# Fitting a minibinder to an Actinoplanes histidine kinase

The surface this binder covers is mostly helical, with leucine and isoleucine side chains lying among charged and polar groups. It belongs to a multi-sensor hybrid histidine kinase from Actinoplanes, and the sequence here may be just one domain. The binder is a helical protein of 63 residues.

Target sequence: MPGEEHRRGIRARLDEIGGTEHPGPGRALVARLLRSYVTKTPPGIDRLAELCRAGDVEGVRDQAHALKGSATNLGVTALAVLFAELESAARAGRLPRTDALLSQVRATYEEVAPVCTRLAEELEGPAAP

Starting binder sequence: MTEKAKEYAEQIREVLSRSKDREELEDLKPLLSDVAEEFKEEYGANLDMFEEIFEAVLKEVKK

This is the structural model for those sequences.
């Protein structure tokens, strides 16, 4: 169920930016965007966690903002919301005490990552001349 | 390798050309920049090509 919601949001955004309803050069690039997202997001989350542990409020704000931007642009709304919460807390001078929000981020990413990978495979598939 | 760079430029141009206004182009720029940098590492100097394509499309949207 959550995978279906993630997929619908991501697919709608990809169709907007790449015209993926039809064969064309946009499909290949969008697939590459998804794979880049899957490659870059885990180390980005790890860096966010390290900044939180270091008490680097400004670093958390900036990293959460960047992660939010990437998620928003690809229609990964569930992650965008979580990163926005971290950014907002950091702007107020607060950092998560218990890593609860970061645990939620990691769990949500685990739901999202296979959706991104499957969509990338579909867009790269032989049906895309 | 040169063929791959041309394919990539065409892919970027297609995505950027679907934008209907300046705001959407600016939102897409960082996302596509990350991919262009990844491609540059693989095949060389494609980031300059991305900036050229972006500016060309931006001029078309302004018209």
């Amino acid at each position: 169920m959550p995978g279906e919601e993630h997929r619908r949001g991501i697919r709608a955004r990809l169709d907007e930016i790449g015209g993926t309803e039809h064969p064309g050069p946009g499909r290949a690039l969008v697939a590459r965007l998804l794979r880049s997202y899957v490659t870059k997001t885990p180390p980005g989350i790890d860096r966010l966690a390290e900044l939180c542990r270091a008490g680097d409020v400004e670093g958390v704000r900036d990293q959460a903002h960047a992660l939010k931007g990437s998620a928003t642009n690809l229609g990964v709304t569930a992650l965008a919301v979580l990163f926005a919460e971290l950014e907002s807390a950091a702007r107020a001078g607060r950092l998560p005490r218990t890593d609860a929000l970061l645990s939620q981020v990691r769990a949500t990413y685990e739901e999202v990552a296979p959706v991104c990978t499957r969509l990338a495979e579909e867009l790269e598939g032989p049906a895309a001349p | 390798m040169t063929e791959k760079a041309k394919e990539y430029a065409e892919q970027i141009r297609e995505v950027l050309s679907r934008s209907k206004d300046r705001e959407e182009l600016e939102d897409l720029k960082p996302l596509l920049s990350d991919v262009a940098e990844e491609f540059k590492e693989e095949y060389g100097a494609n980031l300059d090509m991305f900036e050229e394509i972006f500016e060309a499309v931006l001029k078309e949207v302004k018209k």

Every structure and binding outcome below is a prediction, with no affinity measurement behind it. Each design is compared with the parent sequence, meaning the best binder up to that point.

## 1. What does R18->M do in the binder's first helix?

Predicted binding is weaker. Binder R18 hydrogen-bonds to the backbone of target E16 and rests against the loop residues G18 and G19. Methionine cannot donate that side-chain bond, which may explain the loss, though the variant cannot be placed reliably on the target.

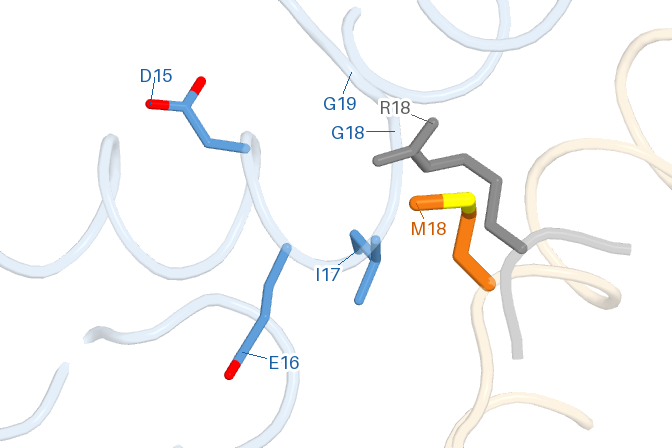
R18->M beside target D15 through G19, with the old side chain gray, the new one orange and target residues blue. In every panel, a dashed line is a polar contact in that particular model; the text follows the consensus of the predictions, so the two can differ.

## 2. How does E14->R + E24->L fare?

The pair weakens predicted binding. In the parent sequence, E14 lies against target P25, while E24 grazes target R13 and I17. Removing an acid near R13 could be unfavorable, but the variant's position is uncertain and neither mutation is tested alone.

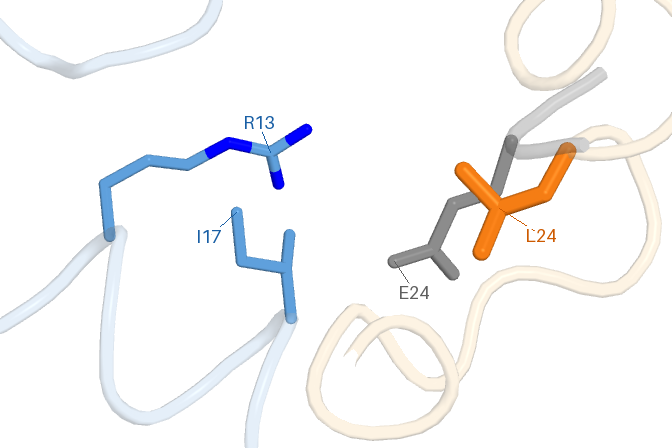
E24->L near target R13 and I17, with the variant overlaid on the earlier design's pose.

## 3. What follows from L28->F + V35->I + E42->R?

Binding is predicted to be weaker. These second-helix positions originally meet target I17 (from L28), R32 and L33 (from V35), and R32 through a salt bridge (from E42). No dependable arrangement emerges for the variant. Putting a positive charge opposite R32 is a plausible cause, although the two bulkier side chains could also contribute.

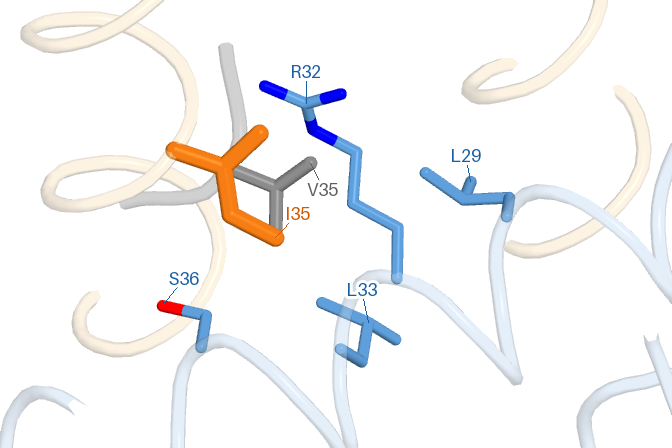
V35->I with target L29, R32, L33 and S36.

## 4. What happens with E14->D + L32->D?

This design has weaker predicted binding. Binder E14 contacts target P25, and L32 sits against target L29 and L33. Aspartate at position 32 would bring a charge to those nonpolar leucines, which is usually costly. That remains an inference, since two residues change and the new contacts are unresolved.

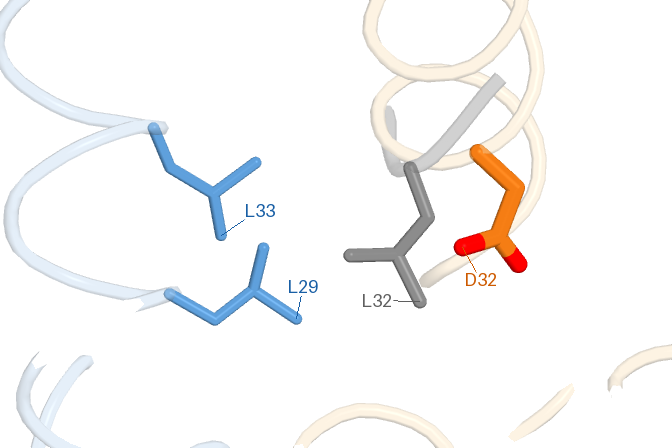
L32->D near target L29 and L33, with the variant superimposed on the earlier design's pose.

## 5. What is the effect of D34->E?

Predicted binding is about the same, so the starting binder remains the parent sequence. D34, in the second helix, brushes target K40, whereas the longer glutamate brushes S70. Binder E14 also gains a contact with target G26. Keeping the charge at such a lightly engaged position seems to matter little.

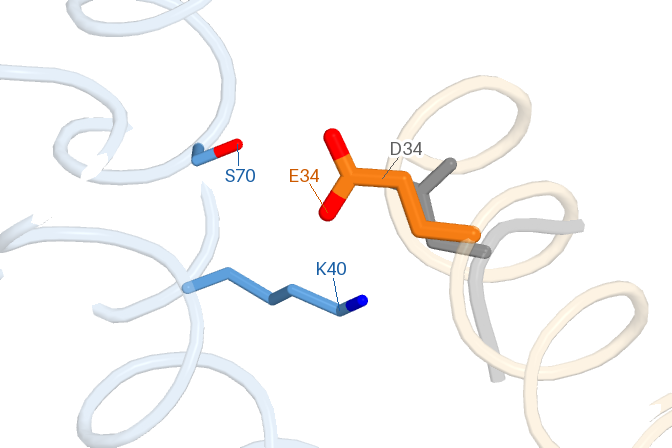
D34->E with target K40 and S70.

## 6. How does L28->W compare?

Predicted binding is stronger, and the mutation is carried forward. From the second helix, leucine contacts target I17, while tryptophan reaches I17, N73 and L74. Its broad ring probably covers this patch more completely.

The first helix also adjusts. Binder E7, Y8 and Q11 gain contacts with target P25, A28 and G26, respectively, while binder E10 and E14 leave P25 and R18 leaves G18.

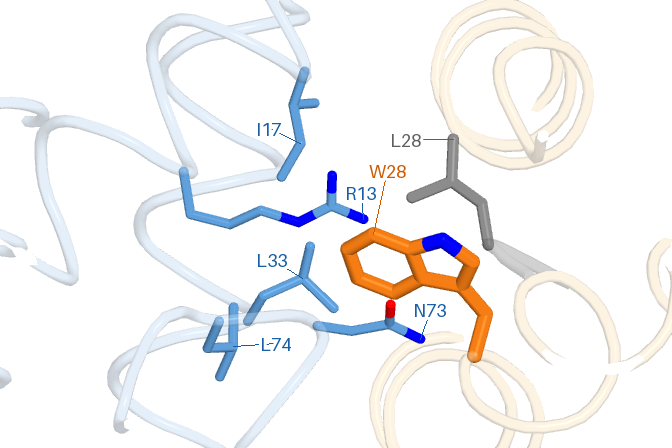
L28->W among target R13, I17, L33, N73 and L74.

## 7. What does D27->E change?

It makes predicted binding weaker. Either acid at this second-helix position lies against target G69. E27 makes a backbone hydrogen bond to target N73, but binder E24 loses its own to the same residue. The longer side chain may nudge the helix into a less favorable fit.

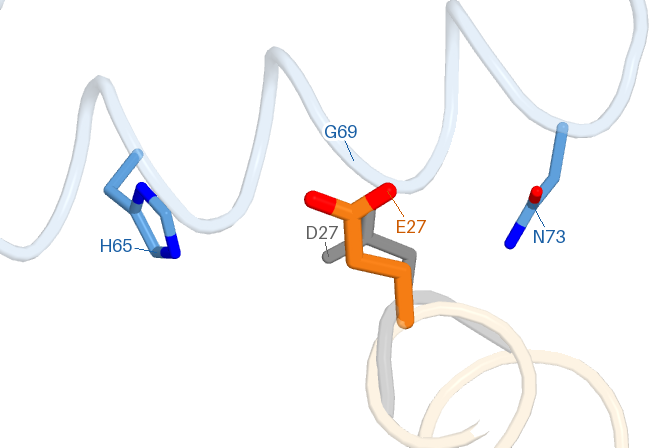
D27->E with target H65, G69 and N73.

## 8. How does the binder respond to L31->Y?

Its predicted binding becomes weaker. L31, midway along the second helix, nestles against target Y37, S70 and L74. Tyrosine is larger, stiffer and tipped with a hydroxyl, so it may not fit that space. The modelled complex is too uncertain to show where the ring goes.

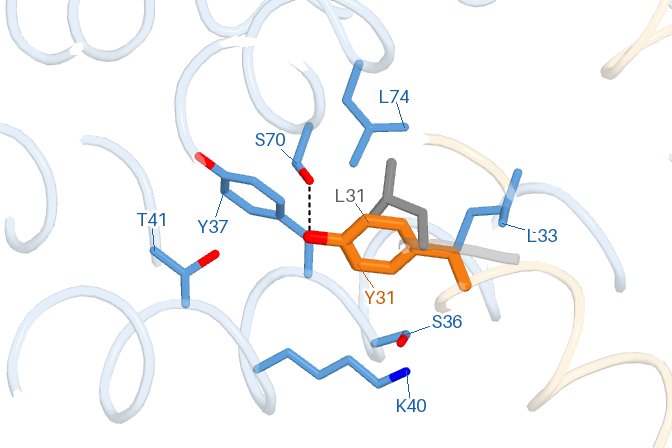
L31->Y with nearby target residues including Y37, S70 and L74.

## 9. What comes of Q11->E?

Stronger predicted binding results, and E11 joins the parent sequence. This first-helix position touches target P25 and G26 both before and after, so the contacts do not explain the gain. The mutation adds a negative charge with little change in shape, which might suit a surface bearing several arginines.

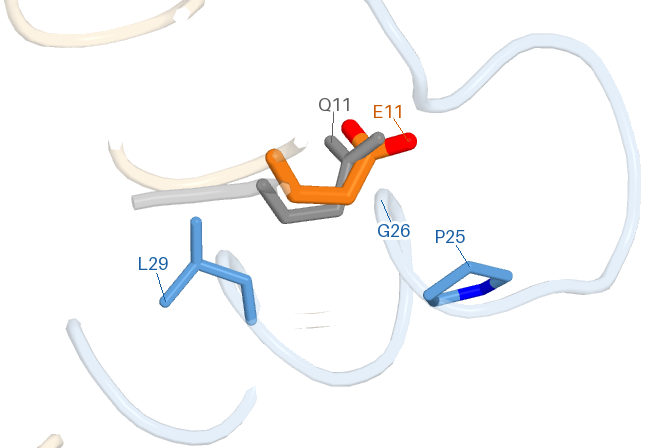
Q11->E with target P25, G26 and L29.

## 10. What does L31->Y do with E11 in place?

Predicted binding is again weaker. Tyrosine gives up leucine's contacts with target Y37, S70 and L74 for R32, L33 and S36, and hydrogen-bonds to S36.

The binder shifts, and although R18 gains a hydrogen bond to the backbone of target E16, three links disappear: binder E24 to target N73, V35 to L33, and the salt bridge from E42 to R32. This supports the idea that tyrosine fits poorly where leucine sits.

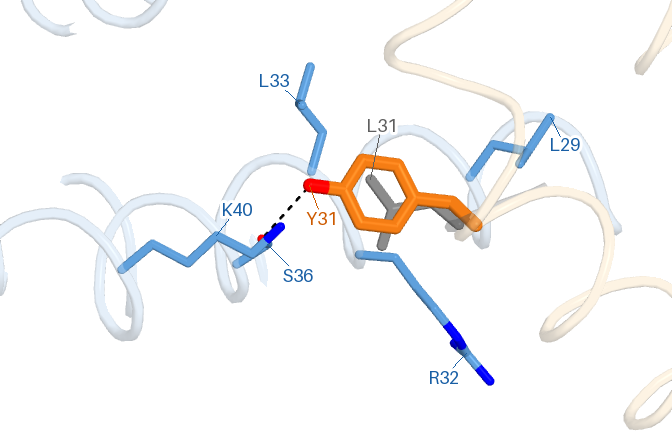
L31->Y near target L29, R32, L33, S36 and K40, with the old binder overlaid on the new pose.

## 11. How does A9->L + L32->F + F39->L perform?

Predicted binding is much stronger, and all three mutations are kept. In the second helix, F32 spans target L29 and L33, where the parent sequence's leucine reaches only L33. L39 retains the contact with target R32 but gives up L29, and binder R18 stops packing against target I17. Position 9, in the first helix, has no lasting target contact in either form.

In effect, an aromatic ring moves from position 39 to 32, where it may cover the two target leucines better. L9 could help the binder's own fold, but no single mutation can be credited.

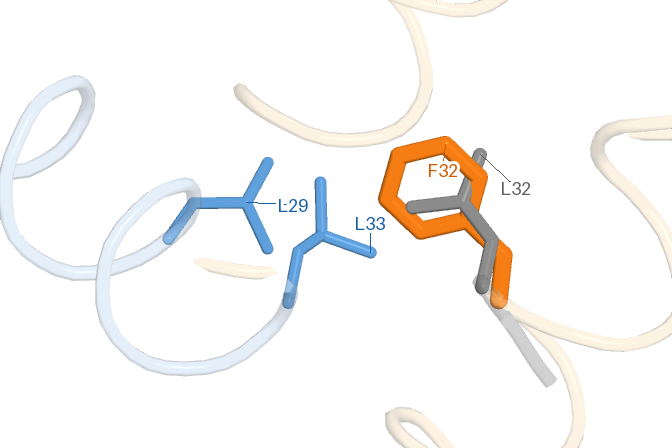
L32->F with target L29 and L33.

## 12. What results from R22->K + E26->R?

The pair strengthens predicted binding and enters the parent sequence. Both positions lie early in the second helix and make no consistent contact with the target before or after. Contacts therefore offer no explanation, though a change in charge balance or helix stability is possible.

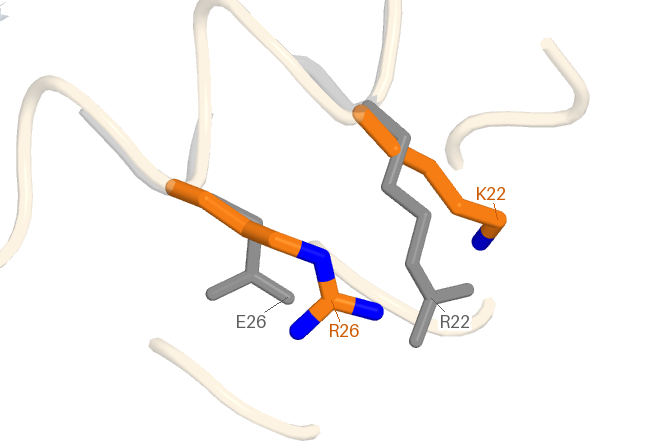
R22->K + E26->R, with no target residue near enough to draw.

## 13. What does Y8->I + I12->V do in the first helix?

Predicted binding turns out weaker. Y8 lies against target A28 and L29, whereas isoleucine only skims L29 and R32. Position 12 still touches L29 as valine. Further away, binder W28 loses target L74, V35 loses L33 and L39 loses R32, suggesting that bulk in the first helix helps seat the second.

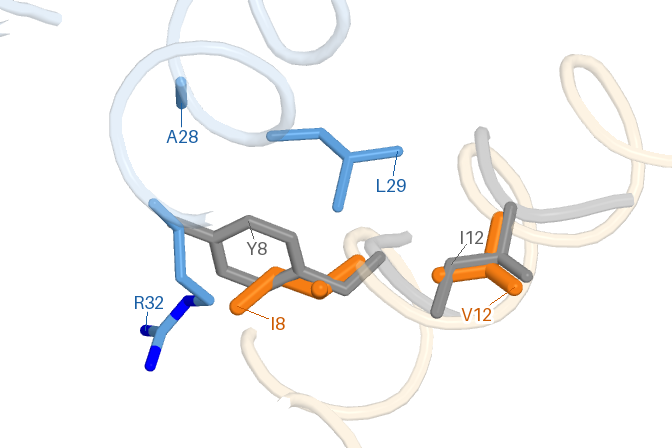
Y8->I + I12->V with target A28, L29 and R32.

## 14. What is the outcome of W28->L?

Predicted binding is much weaker. Leucine keeps only target N73 from tryptophan's I17, N73 and L74. Binder V15 gains target L29 and D27 gains a backbone hydrogen bond to N73, but E24 loses its bond to N73, D27 leaves G69 and L31 leaves Y37. Tested alone in both directions, the large ring appears to support its neighbors' contacts as well as its own.

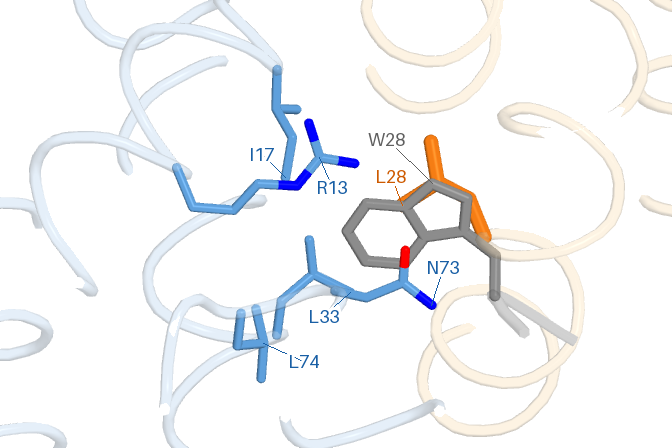
W28->L among target R13, I17, L33, N73 and L74.

## 15. How does M49->A fare in the third helix?

Predicted binding is essentially unchanged, and the parent sequence keeps methionine. Neither side chain engages the target steadily, which probably explains why trimming it has so little effect.

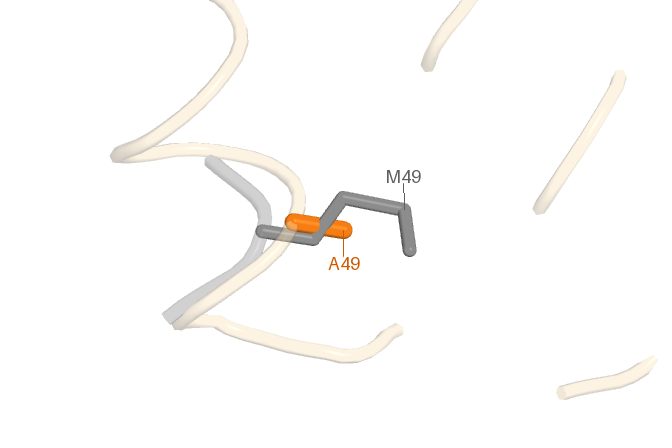
M49->A, with no target residue within drawing range.

## 16. What happens with Y8->L + F32->V + V35->T?

Together they make predicted binding far weaker. Binder position 8 trades target A28 and L29 for a glancing touch on R32. V32 loses L29 and scarcely reaches L33, while the more polar T35 keeps R32 but loses L33.

Binder E38 also loses its hydrogen bond to target S36. A new bond from E11 to the backbone of target G26 and a contact from R18 to I17 do not compensate. Uncovering the target's two leucines is the likely cost, though each mutation's share is unknown.

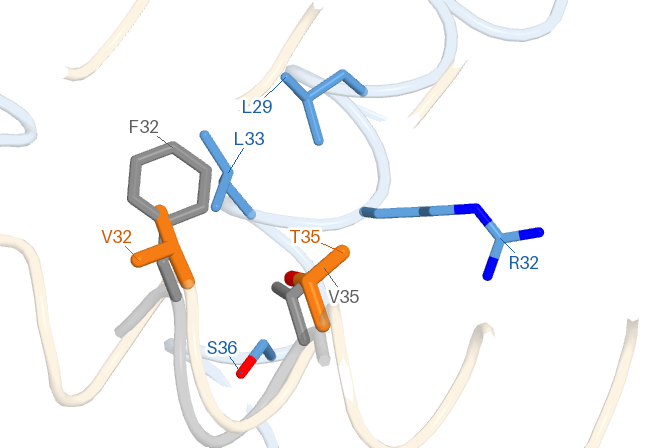
F32->V + V35->T with target L29, R32, L33 and S36.

## 17. What is the effect of E41->K?

Predicted binding stays about level, and the mutation is not kept. This second-helix position has no persistent target contact with either charge, consistent with its lying outside the interface.

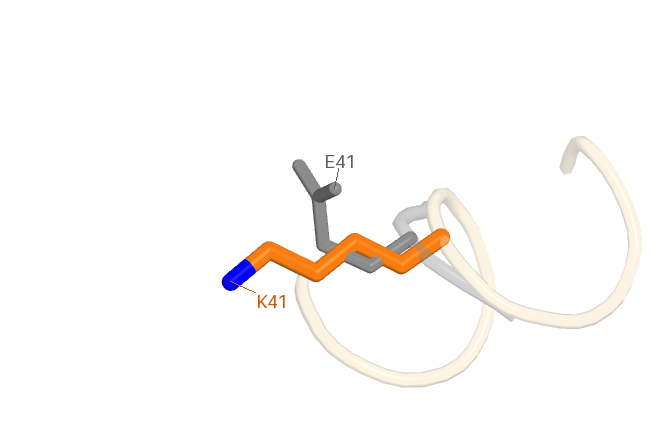
E41->K, with no target residue close enough to show.

## Which design comes out best?

Design 12 is best overall, with much stronger predicted binding than the starting binder and a confidently modelled interface. It carries A9->L + Q11->E + R22->K + E26->R + L28->W + L32->F + F39->L.

Final binder sequence: MTEKAKEYLEEIREVLSRSKDKEELRDWKPLFSDVAEELKEEYGANLDMFEEIFEAVLKEVKK

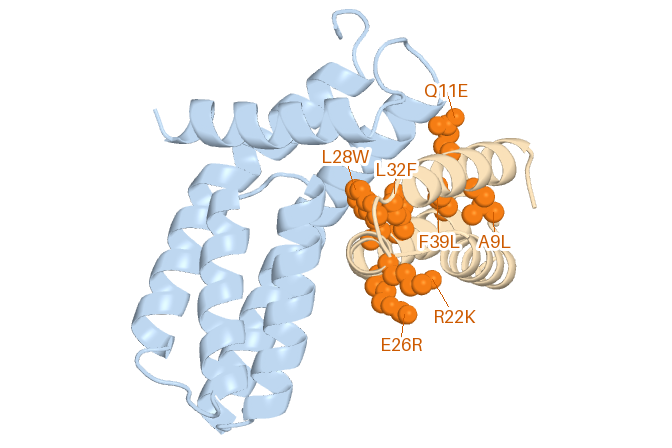
The final complex, with the target pale blue, the binder pale orange and side chains that differ from the start as orange spheres.

## What does this target want from a binder?

The predictions favor a nonpolar face on the binder's second helix. The clearest preference is tryptophan at position 28, spanning target I17, N73 and L74. Beside it, leucine at 31 fits against target Y37, S70 and L74. Binder F32 and V35, with Y8 and I12 from the first helix, cover target L29 and L33, although their support comes from combined mutations.

Around that face, the models favor polar partners. Binder E24 forms a salt bridge with target R13, E38 and E42 pair with target R32, and R18 hydrogen-bonds to the backbone of target I17. Glutamate is preferred to glutamine at 11, and K22 with R26 helps for reasons the contacts leave open.

The predictions argue against leucine at 28, tyrosine at 31 and glutamate at 27. Less directly, they also discourage shrinking the aromatic residues at 8 and 32, putting a charge against the target's leucines, or facing target R32 with another arginine.